The surface that the binder covers on this target, a PqqD family protein from Myxococcia, combines a short strand with the helices beside it. The strand offers backbone groups for hydrogen bonding, while the helices present a hydrophobic patch bordered by charged side chains. The binder is a nanobody, numbered sequentially along its chain and not by an antibody scheme. All structures and binding outcomes here come from a model, and none has been measured.

Target sequence: MSGKQAKGGGKAKGGGKERRYRRHPDVAHRIIDGTAVIVVPATQSMHTLNEVGSFIWQSCEGKTEAEIVEAIVAEFEVDEATARADFAAFAADLIEKKMLVAQQE

Starting nanobody: QVQLQESGGGLEQPGGSLRLSCATSGVTEGITDMGWYRQAPGKQRELVATFIDLVRIKYADFVEGRFTISRDNAKNTVYLQMNGLRPEDTAVYYCHAIQLSSSGRILTDYWGQGTQVTVSS

Predicted complex (target, then binder):
């Protein structure tokens, strides 16, 4: 008797590129007592992120939305739907402020 | 974007008075703090007075009751009434605002160009 556990094929990844997030190459940042402080030379602006934003900023490089949402759920007491909505809004803010880019890779 | 424009600086005698104004324009939704900082030559920029959460007021200790911060919501303008001026009040005075993003996770600092206050010795 083979006890082989063939759990359905792995989830099909989309063939080809996936959307991934990266910190904008032209910004500088420092982490001060767990808080991200970001300088954007292109707009001559300085930004400070809250606790959740600082966590995402430090963990987002090269990741897909799904991976980032999974990290948020693992770190905080929040359900996936809430984390996904919160990340989407935060990412849109960061992209508008030239702090983050999203690219198919 | 938020733009801040200061006015009202100038030269004054010790014991005199000045009133600074800061006009705000642009996208002003989400502003949580507005106030005044100053920087004398060779010194770090320091708080003078600010509204926190647009409700509470904080003054630096050196103000010693001499300055009063106020605002006019209808004009999106913040004022600093400076009485009992001293030579050590000589500095560039900057308007400052903090704006919270729509996601609630990003605070942005905005600064005006500054207005010079000079109190003769």
């Amino acid at each position: 008797m083979s006890g082989k556990q063939a759990k359905g094929g792995g989830k099909a990844k989309g063939g080809g590129k996936e959307r991934r997030y990266r910190r904008h190459p032209d910004v500088a940042h420092r982490i001060i007592d767990g808080t991200a402080v970001i300088v954007v030379p292109a707009t001559q602006s300085m930004h400070t992120l809250n606790e959740v934003g600082s966590f995402i900023w430090q963990s987002c490089e090269g990741k897909t939305e799904a991976e980032i949402v999974e990290a948020i759920v693992a770190e905080f007491e929040v359900d996936e739907a809430t984390a996904r909505a919160d990340f989407a809004a935060f990412a849109a803010d960061l992209i508008e402020k030239k702090m983050l880019v999203a690219q198919q890779e | 974007q938020v733009q801040l424009q200061e006015s009202g600086g100038g030269l004054e005698q010790p014991g005199g008075s000045l009133r600074l104004s800061c006009a705000t324009s642009g996208v002003t939704e989400g502003i949580t703090d507005m106030g005044w900082y100053r920087q004398a030559p060779g010194k770090q920029r320091e708080l003078v007075a600010t509204f926190i959460d647009l409700v509470r007021i904080k003054y630096a200790d050196f103000v010693e009751g001499r300055f009063t911060i106020s605002r006019d919501n209808a004009k999106n303008t913040v004022y600093l009434q400076m009485n009992g001026l001293r030579p050590e009040d000589t500095a560039v005075y900057y308007c400052h605002a903090i704006q919270l993003s729509s996601s609630g996770r990003i605070l942005t600092d905005y600064w005006g160009q500054g207005t010079q206050v000079t109190v003769s010795s």

The nanobody binds through its CDR3 loop. Its Arg105, Leu107 and Asp109 pair backbone to backbone with the target's Asn50, Thr48 and Met46. Its Ile106 lies against the target's His47, Leu49, Phe90, Asp93, Leu94 and Lys97, and its Ser101, Ser102 and Ser103 hydrogen-bond to Asp93. Every mutation below is in the nanobody and is made on the best design so far.

## Candidate 1: position 105

Mutating Arg105 to His is predicted to improve binding. Arginine rests on the target's Asn50, Val52 and Phe90 and forms a salt bridge with Asp86. Histidine keeps that packing and the backbone pairing, and trades the salt bridge for hydrogen bonds to Asn50 and Asp86. The nanobody's Gly104 also gains a backbone hydrogen bond to Asn50. A compact polar ring may fit here more snugly than a long, flexible chain. His105 is carried forward.

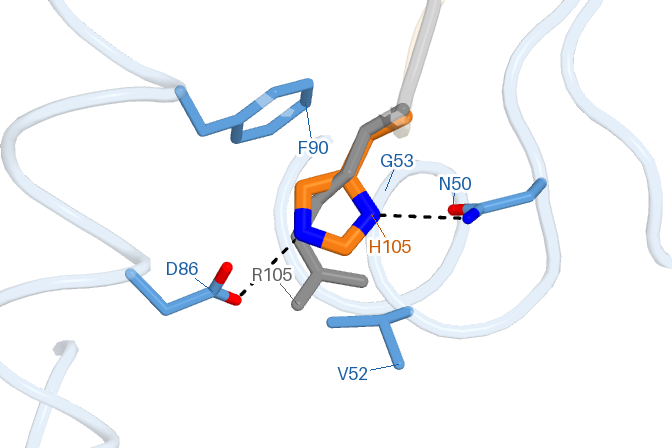
Arg105 to His, with the old side chain in gray, the new one in orange and the target's Asn50, Val52, Asp86 and Phe90 in blue. These views use one predicted model apiece and draw its polar contacts as dashes; a bond that most other predictions lack is treated as absent in the text.

## Candidate 2: position 101

With Ser101 to Phe, the design scores far below the best so far. The serine touches the target's Asp93 and hydrogen-bonds to it, whereas the mutant has no reliable pose. Phenylalanine cannot supply that bond and probably crowds the carboxylate.

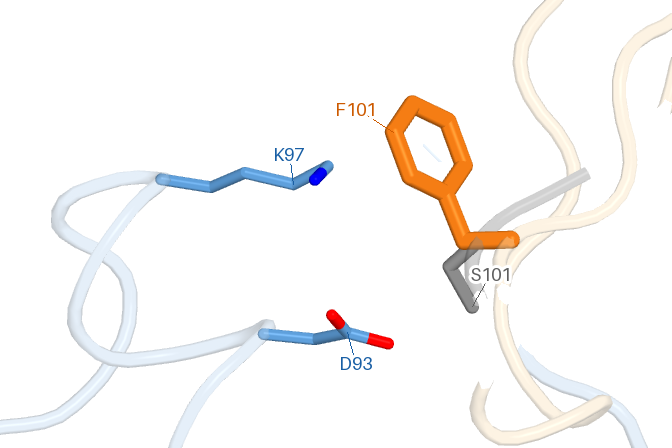
Ser101 to Phe, near the target's Asp93 and Lys97.

## Candidate 3: position 108

Thr108 to Pro is predicted to impair binding severely. Threonine packs against the target's His47 and hydrogen-bonds to it; with proline, the model cannot place the nanobody confidently. Proline lacks the hydroxyl, and its ring restricts the backbone, which likely disturbs the strand pairing on either side.

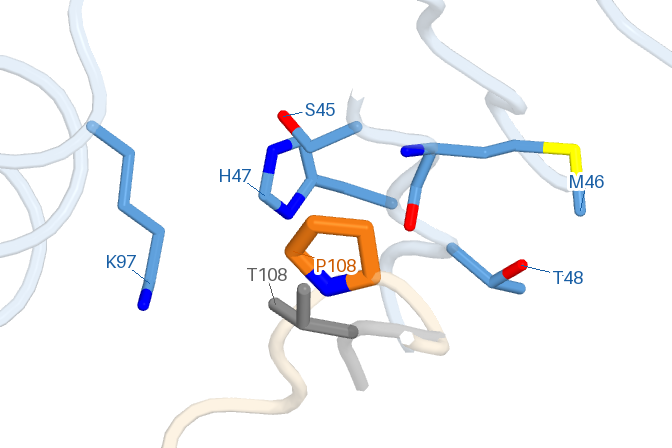
Thr108 to Pro, laid onto the earlier design's pose beside the target's Met46, His47 and Thr48.

## Candidate 4: positions 101, 102 and 108

Ser101 to Asp, Ser102 to Glu and Thr108 to Leu together are predicted to bind far worse. No dependable pose emerges. The serines' hydroxyls give way to negative charges that could repel the target's Asp93, and leucine cannot hydrogen-bond to His47. Any of these changes could be responsible.

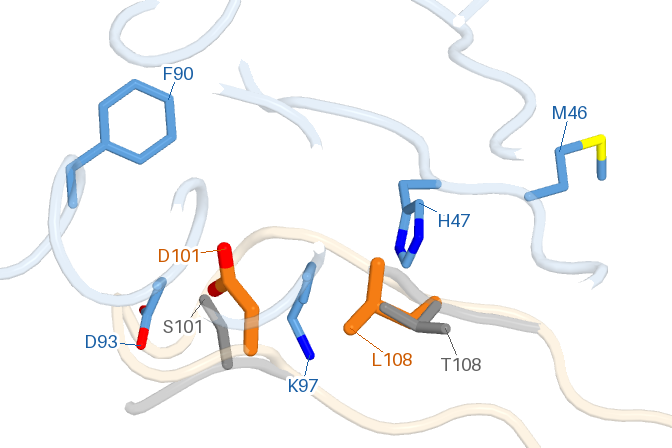
Thr108 to Leu and Ser101 to Asp, laid onto the earlier design's pose near the target's His47 and Asp93.

## Candidate 5: position 103

Ser103 to Trp scores far below the best design so far. Serine nestles against the target's Ala89 and Phe90 and bonds to Asp93 through both backbone and side chain. Tryptophan leaves the binding mode uncertain, probably because its rings need more room than the helix surface allows.

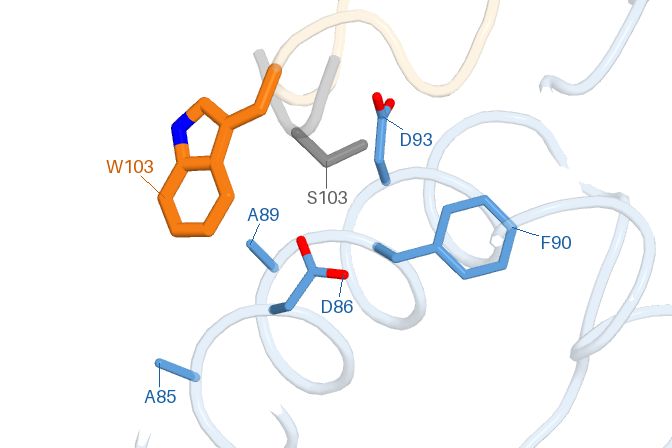
Ser103 to Trp, beside the target's Ala89, Phe90 and Asp93.

## Candidate 6: positions 53, 105 and 109

Combining Asp53 to Asn, His105 to Ala and Asp109 to Gln is predicted to impair binding greatly. Position 53, in CDR2, makes no lasting target contact in either form. Gln109 pairs its backbone with the target's Met46, which Asp109 only grazes in the best design so far. Ala105 retains the backbone pairing and touches Phe90, but loses histidine's other contacts with Asn50, Val52 and Asp86. The nanobody's Ser101 and Ser102 also let go of Asp93. Losing the ring is a plausible cause, though it is not tested alone.

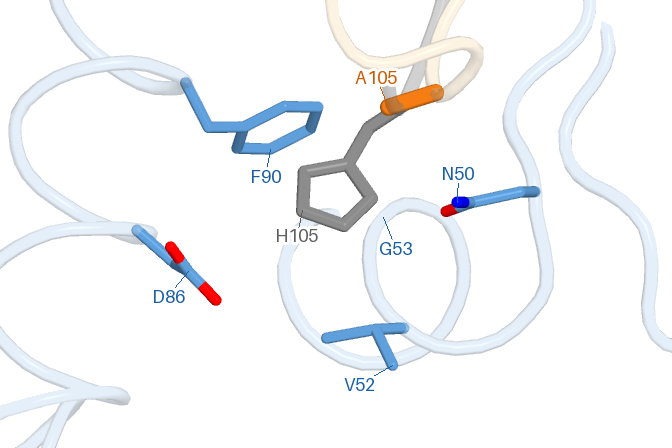
His105 to Ala, among the target's Asn50, Val52, Asp86 and Phe90.

## Candidate 7: position 103

The Ser103 to Leu mutant is predicted to bind much worse, and its pose is unresolved. Leucine might seem suited to the target's Ala89 and Phe90, but it adds bulk and removes the hydroxyl that bonds to Asp93. As with tryptophan, both changes probably matter.

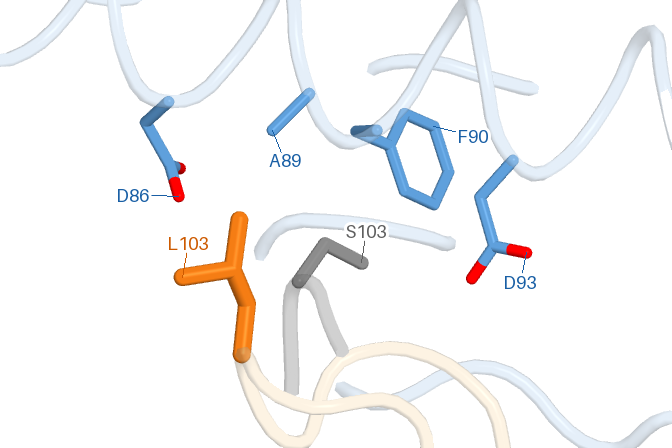
Ser103 to Leu, next to the target's Ala89, Phe90 and Asp93.

## Candidate 8: positions 104, 105 and 106

Gly104 to Ile, His105 to Tyr and Ile106 to Phe jointly score far below the best design so far. The model finds no convincing complex. Glycine's backbone bond to the target's Asn50, histidine's polar contacts and isoleucine's packing are all at stake. Enlarging adjacent residues may overfill the site or distort the loop's turn, but their effects cannot be separated.

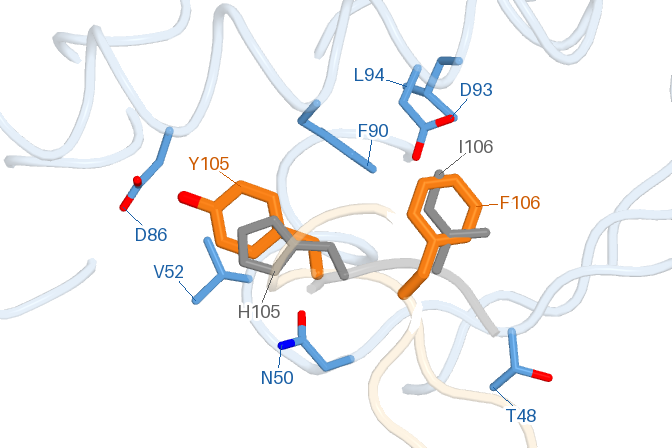
His105 to Tyr and Ile106 to Phe, near the target's Asn50, Phe90 and Leu94.

## Candidate 9: position 106

Ile106 to Tyr is predicted to bind worse. Tyrosine keeps most of isoleucine's packing, including the target's Leu49, Phe90 and Leu94, reaches the target's Met99, and hydrogen-bonds to Asp93 and Lys97. However, the nanobody's Ser101 and Ser102 lose their hold on Asp93. The larger ring seems to make its new contacts at its neighbors' expense.

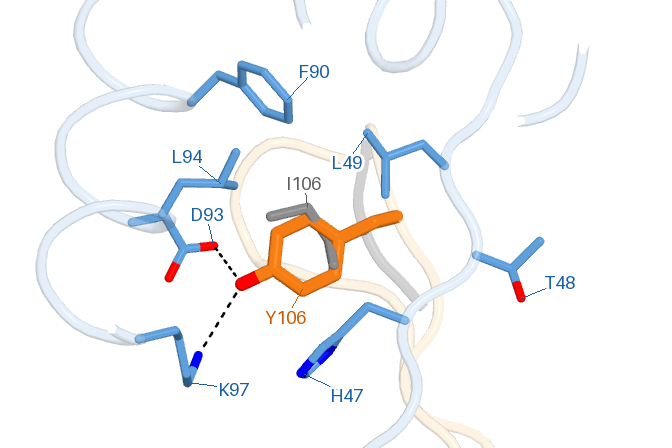
Ile106 to Tyr, among the target's Leu49, Phe90, Asp93, Leu94 and Lys97.

## Candidate 10: position 103

Changing Ser103 to Asn is predicted to impair binding. Asparagine only brushes the target's Ala89, Phe90 and Asp93, without serine's hydrogen bonds, and the nanobody's Ser101 and Ser102 detach from Asp93 too. Polarity alone appears insufficient: together with tryptophan and leucine, this suggests that the position needs a very small side chain.

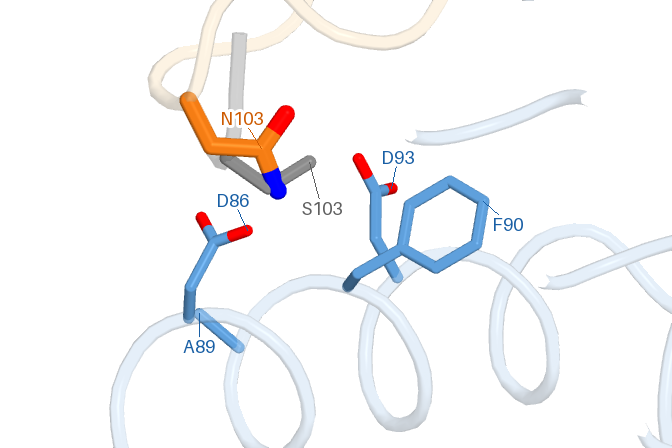
Ser103 to Asn, facing the target's Ala89, Phe90 and Asp93.

## Candidate 11: positions 102, 107 and 108

Ser102 to Asn, Leu107 to Tyr and Thr108 to Ser together are predicted to bind better. Asn102 bonds to the target's Asp93 through its backbone, replacing serine's side-chain bond. Tyr107 preserves the backbone pairing with Thr48, and Ser108 keeps threonine's contacts with His47. Such similar contacts do not explain the gain or identify its source. All three mutations are carried forward.

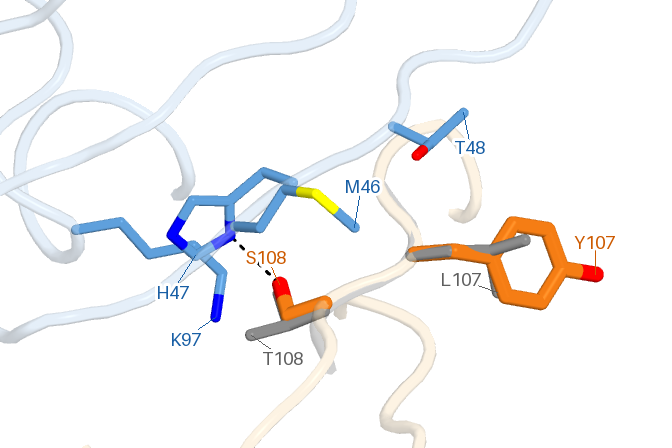
Thr108 to Ser and Leu107 to Tyr, along the target's Met46, His47 and Thr48.

## Candidate 12: position 27

Val27 to Gln, in CDR1, leaves predicted binding about the same. Glutamine packs against the target's Glu96, which valine hardly reaches. The nanobody's Gln1 gains a backbone hydrogen bond to Glu96, and its Gln99 bonds to Lys97. Exposed polar contacts compete with water, which may be why these add so little. Val27 stays.

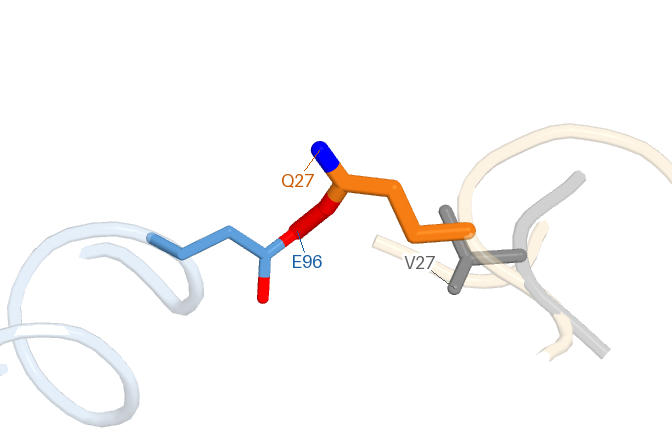
Val27 to Gln, beside the target's Glu96.

## Candidate 13: position 108

Reverting Ser108 to Thr scores above the best design so far. Both residues touch the target's His47 and hydrogen-bond to it, so the contacts do not distinguish them. Threonine's branched side chain favors an extended backbone and may steady the strand pairing. Thr108 is kept, alongside Asn102, His105 and Tyr107.

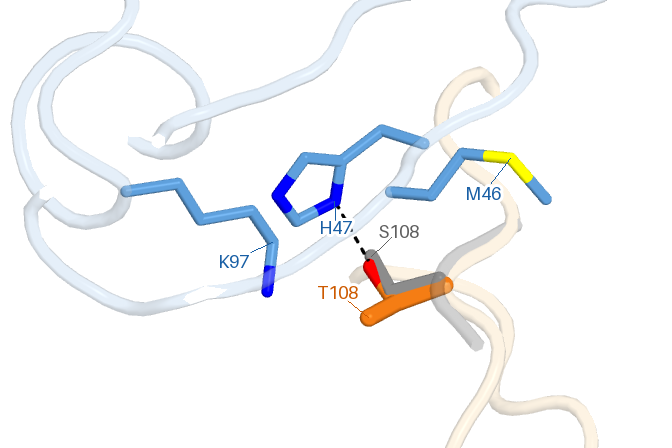
Ser108 to Thr, near the target's Met46, His47 and Lys97.

## Candidate 14: position 107

With Tyr107 to His, the nanobody is predicted to bind worse. The backbone pairing with the target's Thr48 persists, leaving the decline unexplained by contacts. Tyrosine may support the strand conformation better than histidine does.

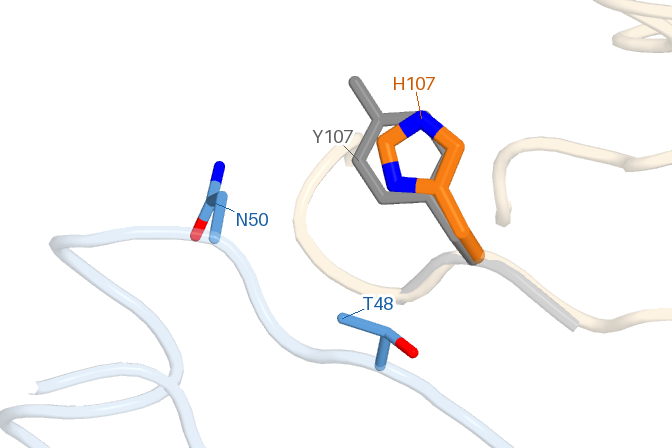
Tyr107 to His, by the target's Thr48 and Asn50.

## Candidate 15: position 102

Returning Asn102 to Ser makes little difference to predicted binding. A side-chain hydrogen bond to the target's Asp93 replaces the backbone one, and either appears adequate. Since neither this reversion nor the one at 108 erases the gain of candidate 11, Tyr107 is its likeliest source. Asn102 stays.

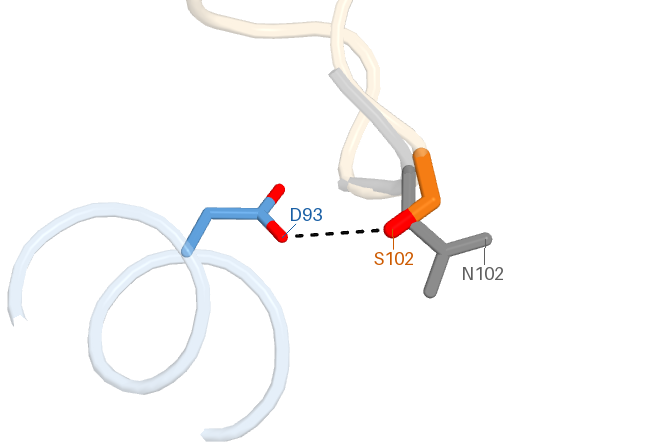
Asn102 to Ser, beside the target's Asp93.

## Candidate 16: position 101

Ser101 to His is predicted to impair binding sharply. Histidine leans on the target's Lys97 and gives up serine's packing and hydrogen bond with Asp93. Like phenylalanine, it is probably too large to take serine's place, even though it can donate a hydrogen bond.

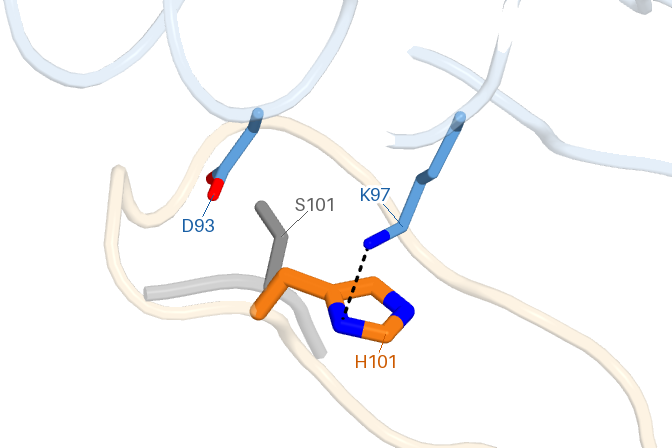
Ser101 to His, near the target's Asp93 and Lys97.

## The resulting design

The best design overall is candidate 13, which differs from the start by Ser102 to Asn, Arg105 to His and Leu107 to Tyr. It has a confidently modelled interface and is predicted to bind far better than the starting nanobody.

Final nanobody: QVQLQESGGGLEQPGGSLRLSCATSGVTEGITDMGWYRQAPGKQRELVATFIDLVRIKYADFVEGRFTISRDNAKNTVYLQMNGLRPEDTAVYYCHAIQLSNSGHIYTDYWGQGTQVTVSS

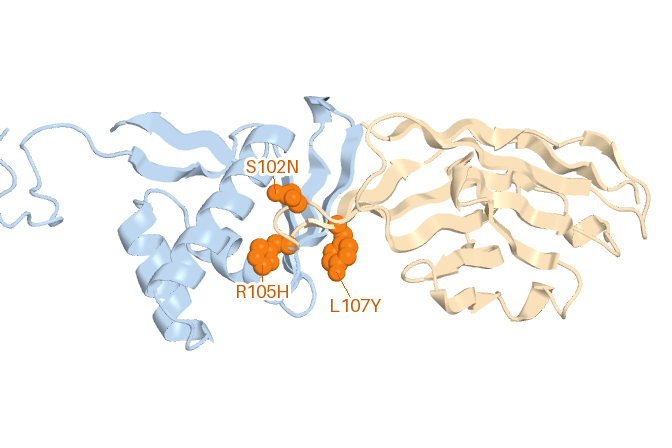
The final complex, with the target in pale blue, the nanobody in pale orange and the side chains that differ from the start as orange spheres.

The predictions favor a CDR3 that pairs with the target's backbone from Met46 to Asn50 while gripping Asp93. That grip calls for small hydroxyl side chains at nanobody positions 101 and 103, with either serine or asparagine at 102. Histidine is preferred at 105, where it bonds to the target's Asn50 and Asp86 and covers Val52 and Phe90. At 106, the branched, nonpolar isoleucine suits the patch formed by the target's Leu49, Phe90 and Leu94. Along the strand, tyrosine is favored at 107, and threonine at 108, against the target's His47.

The changes to avoid are larger side chains at 101 and 103, tyrosine at 106 and proline at 108. Acidic residues near the target's Asp93 and added bulk across nanobody positions 104 to 106 also look unfavorable, although they appear only in combinations. Extra contacts offer no predicted benefit in these candidates when they lie at the rim or come with a loosened hold on Asp93.